Designing a nanobody against an Aeromonas salmonicida DUF3987 domain-containing protein

Target, the DUF3987 domain-containing protein from Aeromonas salmonicida: MRTCLTLSPEAAAKWHTEYNRIELMCGQTGSLREYRDYASKQLEHVARIAGVLEAFVTGNVVISEHTMHAAIQLASYYLDSFIHLMADDTLPEEMEDELELEKWLHKNHCRFNFKSIPKNYIRQHGPNRLRNSQRLTRTLERLQMKGKVQVYKTGKTWHVHISHNNGIVPGI

Starting nanobody, numbered sequentially along the chain: QVQLVESGGGLVQPRGSLRLSCAASGFVFLINEVSWYRQAPGKEREMVSTIHIFLGEINYSDSVKGRFTISRDNAKNTVYLHMNSLKPEDTAVYYCNAETMSSNPWGQGTQVTVSS

In silico complex, binder last:
Amino acid sequence: MRTCLTLSPEAAAKWHTEYNRIELMCGQTGSLREYRDYASKQLEHVARIAGVLEAFVTGNVVISEHTMHAAIQLASYYLDSFIHLMADDTLPEEMEDELELEKWLHKNHCRFNFKSIPKNYIRQHGPNRLRNSQRLTRTLERLQMKGKVQVYKTGKTWHVHISHNNGIVPGI
Amino acid sequence: QVQLVESGGGLVQPRGSLRLSCAASGFVFLINEVSWYRQAPGKEREMVSTIHIFLGEINYSDSVKGRFTISRDNAKNTVYLHMNSLKPEDTAVYYCNAETMSSNPWGQGTQVTVSS
């Protein structure tokens, strides 16, 4: 007997929120504008992952909000990995900025005892191409949208934290 | 670009309760802090409550401590202001504000009126 999996109201709301987010990112100013064919299948992948996780792990036929959240994070990771691979031939300037910053952060995070790094420190001592406040801000925002860093403010100082504890992006 | 929409305002009797909602859309992952402000007629806009999204730190103005509670629902990208023991002096337009590295967008506001 084939079991039909359904979404709880909370999971359906989260699915629709992610759908709208992906559609925005596929727009003319969005980071997925060149990958619309692959991005349009993203929500199908989310639904399949959520179904497998709920059925296999809990045995339930109603997909919960927590399972949908986990599925969204996994599908986003694989979409990002795919886009990264497809950008090999000619890197846009902004993707080169992201790669250089990410590499620098990983090389230097132990200097800060695996804690956050002040944004001004990165502007002063980070990759030469990113020693401009606006360019660094844009690059950090793109990495944050991809779940690779978390940027937050303490007092008057902005800090950058590398998102690598459990592989799940905080705040999602 | 982050957009904020407030809702839940209305007319309420003294000592009553209301829950305001601030729904965020767009690049919501960029939000560092969400704050509630209010502005009564003829007065300057004043801070009511703040919530730090990543660190979870919560602050209240002295005028609302013990009566108002800020909370969030990450699944709905929404921050709530639970207002209890309402007084006529709480009458104002309530605004939410988000802080990001590049901008501090405001919502359109929602009117709260506490009848005398």

All structures and binding outcomes here come from computed models of the complex, not from measurements.

Round 1. What happens with F27Y in the nanobody's CDR1 and F54P in its CDR2?

Prediction: F27Y/F54P comes out ahead of the start and becomes the working design. The nanobody repositions. Tyr27 keeps the contact with target Met145 but loses Leu24, while Pro54 stays against target Tyr152 and gives up Gln150 and Pro170. Proline may stiffen the loop usefully, but neither change is tested alone.

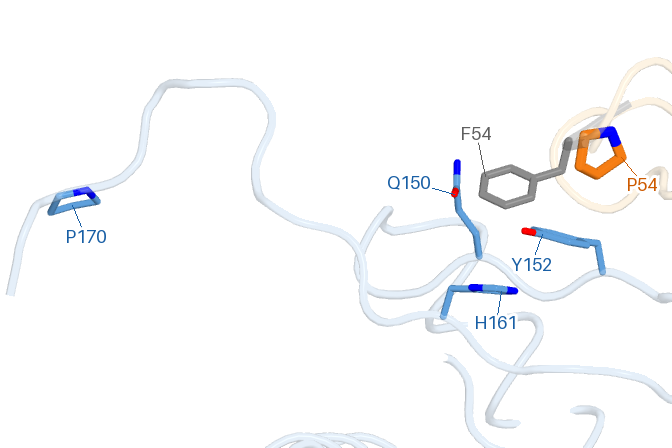
F54P near target Gln150, Tyr152, His161 and Pro170, with the old side chain gray, the new one orange and target residues blue. In every panel, a dashed line is a polar contact in that particular model; a bond that most other predictions lack is treated as absent in the text.

Round 2. How does L30Q, in CDR1, fare?

Prediction: It underperforms the working design in silico and is dropped. Leu30 rests against target Glu141 and Gln144, which Gln30 only grazes, and the backbone hydrogen bond from binder Phe29 to Gln144 disappears. Leucine probably suits this helix by covering the nonpolar stems of its polar side chains.

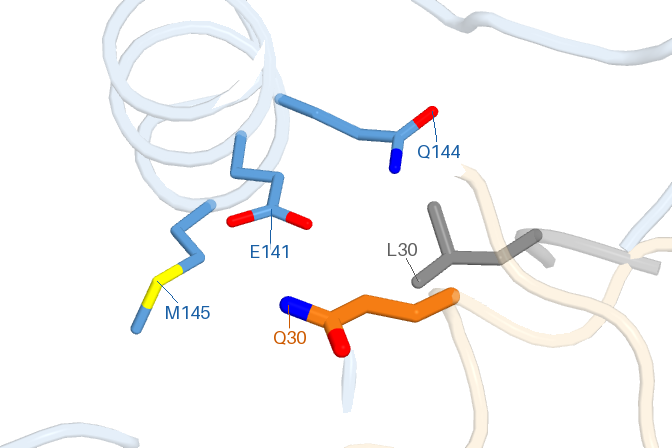
L30Q with target Glu141, Gln144 and Met145.

Round 3. What does H52D/M101N do in CDR2 and CDR3?

Prediction: The pair scores far below the working design and is discarded. Binder His52 ordinarily touches target Tyr152 and hydrogen-bonds to the Lys153 backbone, while binder Met101 lies among Lys119, Thr137, Leu140, Glu141, Val151 and Trp158. The variant cannot be placed reliably. Shorter, polar replacements may fall short at either site.

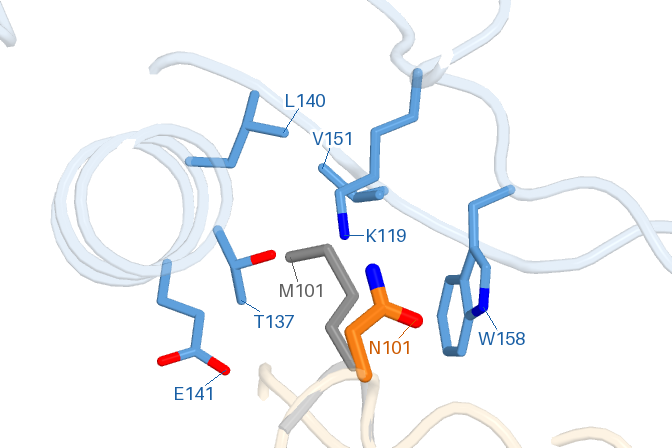
M101N, overlaid on the earlier pose, with target Lys119, Thr137, Leu140, Glu141, Val151 and Trp158.

Round 4. What is the effect of N32I in CDR1?

Prediction: It is predicted to weaken binding greatly, so Asn32 stays. Asparagine contacts target Tyr152, Lys153 and Trp158 and hydrogen-bonds to the Lys153 backbone. Isoleucine has no polar group for that bond and retains only Trp158. The nanobody moves, and a new backbone bond from its Ser102 to target Glu141 evidently does not compensate.

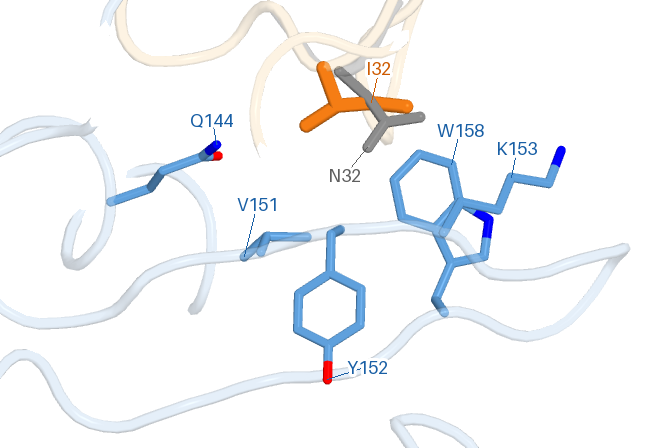
N32I, with the old binder overlaid on the new pose, near target Gln144, Val151, Tyr152, Lys153 and Trp158.

Round 5. How does Y27F/T100D, spanning CDR1 and CDR3, compare?

Prediction: It falls far behind in the prediction and is left out. The binder shifts, yet Phe27 meets target Met145 as tyrosine does, and Asp100 brushes target Trp158 as lightly as threonine. These contacts do not explain the drop.

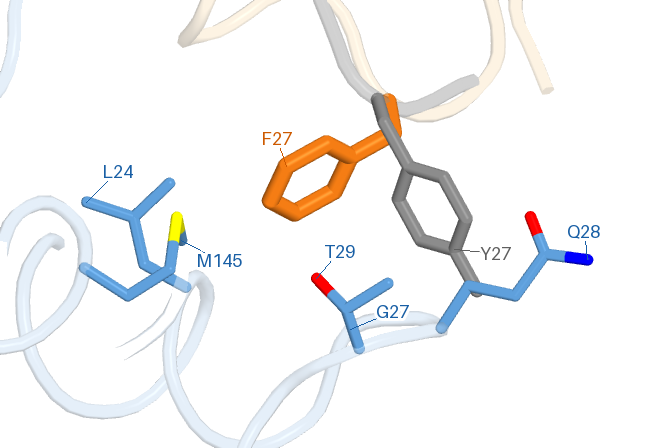
Y27F, with the old binder overlaid on the new pose, near target Leu24, Gly27, Gln28, Thr29 and Met145.

Round 6. What follows from N32H in CDR1 with L55Q in CDR2?

Prediction: N32H/L55Q is computed to be highly unfavorable and is not kept. No dependable arrangement emerges. The changes replace both the asparagine that bonds to the target's Lys153 backbone and a leucine lying against its Tyr152. Round 4 makes position 32 a plausible cause, though L55Q may contribute.

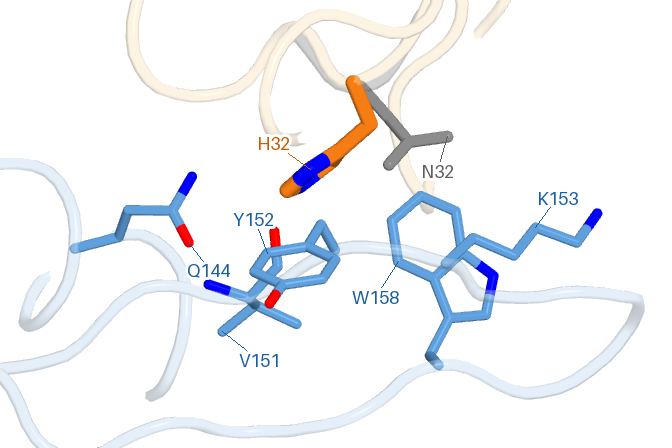
N32H, overlaid on the earlier pose, with target Gln144, Val151, Tyr152, Lys153 and Trp158.

Round 7. Where does Y27H/L55K, in CDR1 and CDR2, land?

Prediction: It scores about level with the working design, which stays unchanged. His27 preserves the contact with target Met145, and Lys55 the one with Tyr152, perhaps through its long hydrocarbon stem. Binder Phe29 also picks up target Pro170, and binder Arg72 and Asn77 reach Ile172, with no net benefit.

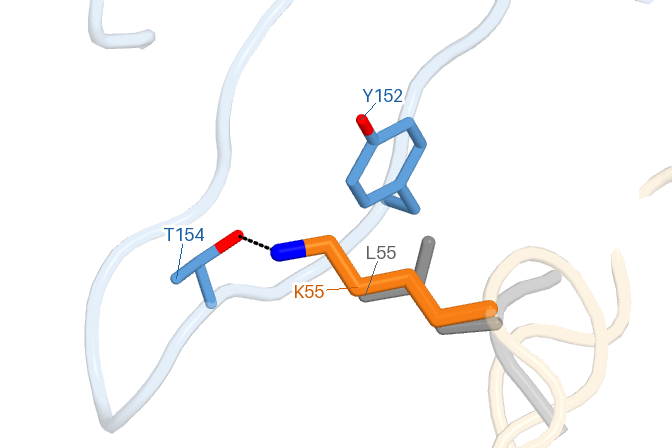
L55K with target Tyr152 and Thr154.

Round 8. What does L55A do in CDR2?

Prediction: It scores below the working design, and Leu55 remains. Alanine has no lasting hold on target Tyr152, probably because it is too short. The nanobody resettles with its Ile31 and Asn77 against target Ile172, Asn77 also bonding to that residue's backbone, but this does not offset the loss.

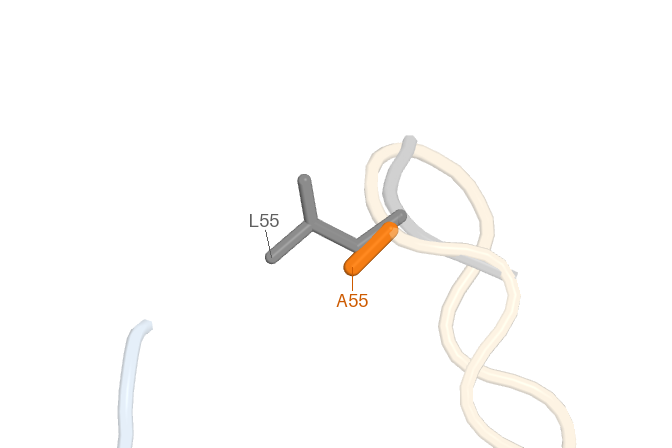
L55A, with the old binder overlaid on the new pose and no target residue close enough to draw.

Round 9. How does H52Q/M101L perform in CDR2 and CDR3?

Prediction: The pair is computed to be unfavorable and is set aside. Gln52 keeps the hydrogen bond to the target's Lys153 backbone but loses histidine's contact with Tyr152. Leu101 touches the same residues as methionine, while the binder shifts and its Ser102 gains a backbone bond to target Glu141. The missing ring at 52 or the branching at 101 could be responsible.

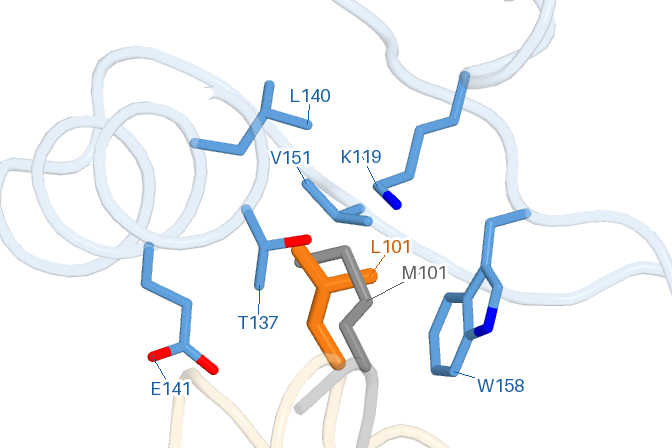
M101L with target Lys119, Thr137, Leu140, Glu141, Val151 and Trp158.

Round 10. What comes of F29S in CDR1?

Prediction: It outperforms the working design in silico and is carried forward. Binder residue 29 bonds to target Gln144 through its backbone both before and after, so the phenyl ring appears dispensable. Binder Ser102 gains a backbone bond to target Glu141. A small polar side chain may let the loops settle better, although that bond also appears in variants that score lower.

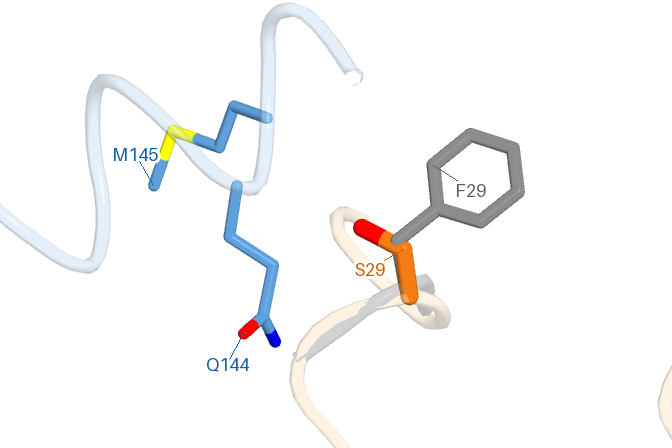
F29S with target Gln144 and Met145.

Round 11. What is the outcome of Y27S/E99G, in CDR1 and CDR3?

Prediction: It comes out behind and is not adopted. Ser27 scarcely reaches target Met145, and Gly99 forfeits glutamate's salt bridge to target Lys153 and its contact with Trp158. Binder Asn32 also loses Tyr152 and Lys153, hydrogen bond included. New contacts from binder Ile31, Asn74 and Asn77 to target Ile172 seem a poor exchange.

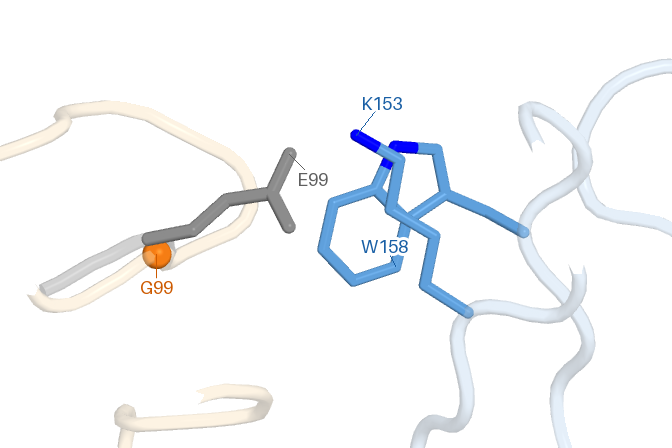
E99G with target Lys153 and Trp158.

Round 12. How does CDR1 respond to S29V/N32I?

Prediction: The variant underperforms by a wide margin in silico and is dropped. Its placement is too uncertain to show whether residue 29 still bonds to target Gln144. N32I removes the amide that bonds to the target's Lys153 backbone and is very costly alone in round 4, so little can be concluded about valine.

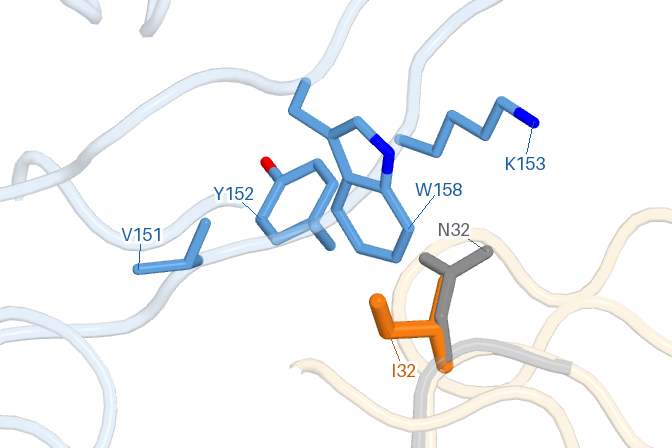
N32I, overlaid on the earlier pose, with target Val151, Tyr152, Lys153 and Trp158.

Round 13. What happens with Y27W in CDR1 and M101Q in CDR3?

Prediction: Y27W/M101Q is predicted to strengthen binding and joins the working design. Trp27 maintains the contact with target Met145 using a larger ring system. Gln101 loses target Leu140 but stays against Thr137, Glu141, Val151 and Trp158, and now hydrogen-bonds to Lys119. Glutamine offers roughly methionine's reach with a polar tip, which may suit this partly charged site, but the credit cannot be divided between the changes.

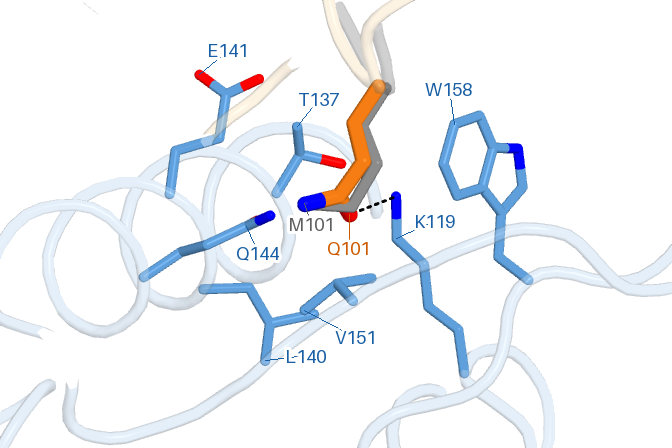
M101Q with target Lys119, Thr137, Leu140, Glu141, Gln144, Val151 and Trp158.

Round 14. What does I53T/P54N do in CDR2?

Prediction: The computed result is essentially unchanged, so the working design stands. Neither isoleucine nor threonine at 53 engages the target consistently, and Asn54 leans on target Tyr152 as proline does. Proline's rigidity therefore seems not to be essential.

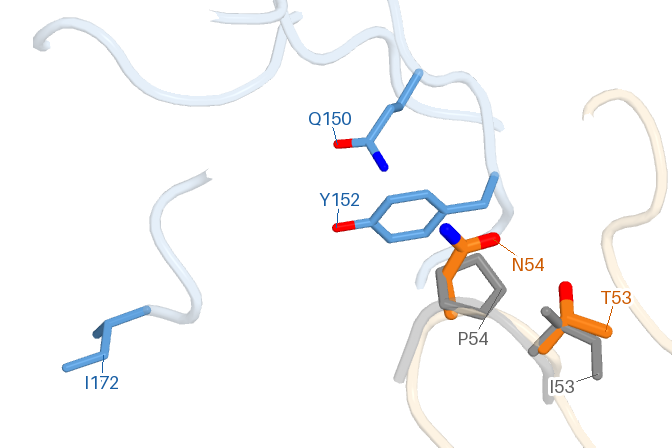
I53T/P54N with target Gln150, Tyr152 and Ile172.

Round 15. How does T100G/S102D, in CDR3, fare?

Prediction: It scores far below the working design and is discarded, with no reliable model of the complex. Binder Thr100 only skims target Glu141 and Trp158, but Ser102 bonds to Glu141 through both backbone and side chain. Aspartate would bring a like charge to that glutamate, and glycine may loosen the loop. Either could explain the result.

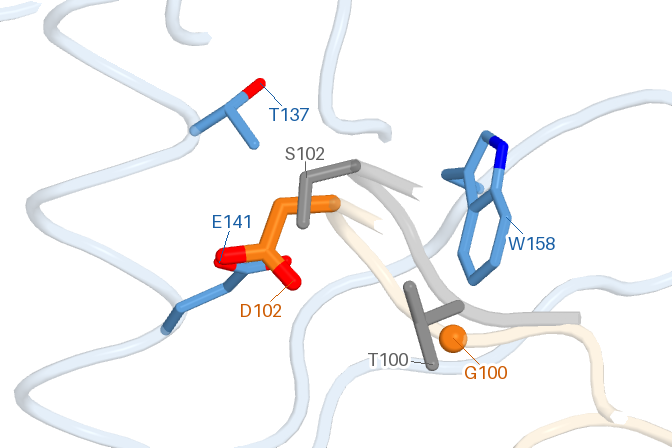
T100G/S102D, overlaid on the earlier pose, with target Thr137, Glu141 and Trp158.

Round 16. What is the effect of S29G/Q101T, in CDR1 and CDR3?

Prediction: The pair is computed to be strongly unfavorable and is not kept. The binder's position becomes uncertain. Threonine is probably too short to reproduce glutamine's bond to target Lys119, while glycine may make the backbone that bonds to target Gln144 too flexible.

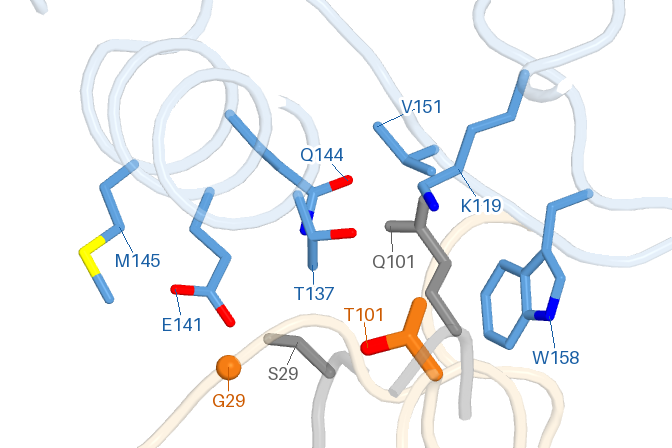
S29G/Q101T with target Lys119, Thr137, Glu141, Gln144, Met145, Val151 and Trp158.

The best design overall comes from round 13 and carries F27W/F29S/F54P/M101Q. It scores far above the start, and its interface is predicted with confidence.

Final nanobody: QVQLVESGGGLVQPRGSLRLSCAASGWVSLINEVSWYRQAPGKEREMVSTIHIPLGEINYSDSVKGRFTISRDNAKNTVYLHMNSLKPEDTAVYYCNAETQSSNPWGQGTQVTVSS

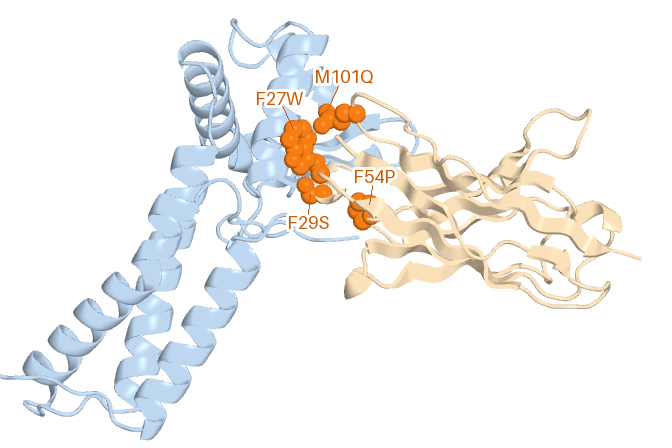
The whole final complex, with the target pale blue, the binder pale orange and the side chains that differ from the start as orange spheres.

Along the target's strands, the predictions favor binder Asn32 and His52 bonding to the Lys153 backbone, with Glu99 pairing with that lysine's charge and touching Trp158. Target Tyr152 is best met at binder position 55 by a side chain with hydrocarbon reach, such as leucine, while 53 and 54 appear more tolerant.

On the helical side, they favor an aromatic ring at binder position 27 against Met145, serine at 29 with its backbone bonded to Gln144, leucine at 30, and Ser102 bonded to Glu141. Position 101, between helices and strands, seems to want a long, unbranched side chain, with glutamine adding a bond to target Lys119.

The clearest changes to avoid are N32I, L30Q and L55A, each unfavorable alone in the predictions. Paired changes also caution against short or branched residues at 101, glycine or aspartate at 100, aspartate at 102, and replacing His52 or Glu99. Extra contacts with target Ile172 bring no predicted gain in the variants that make them.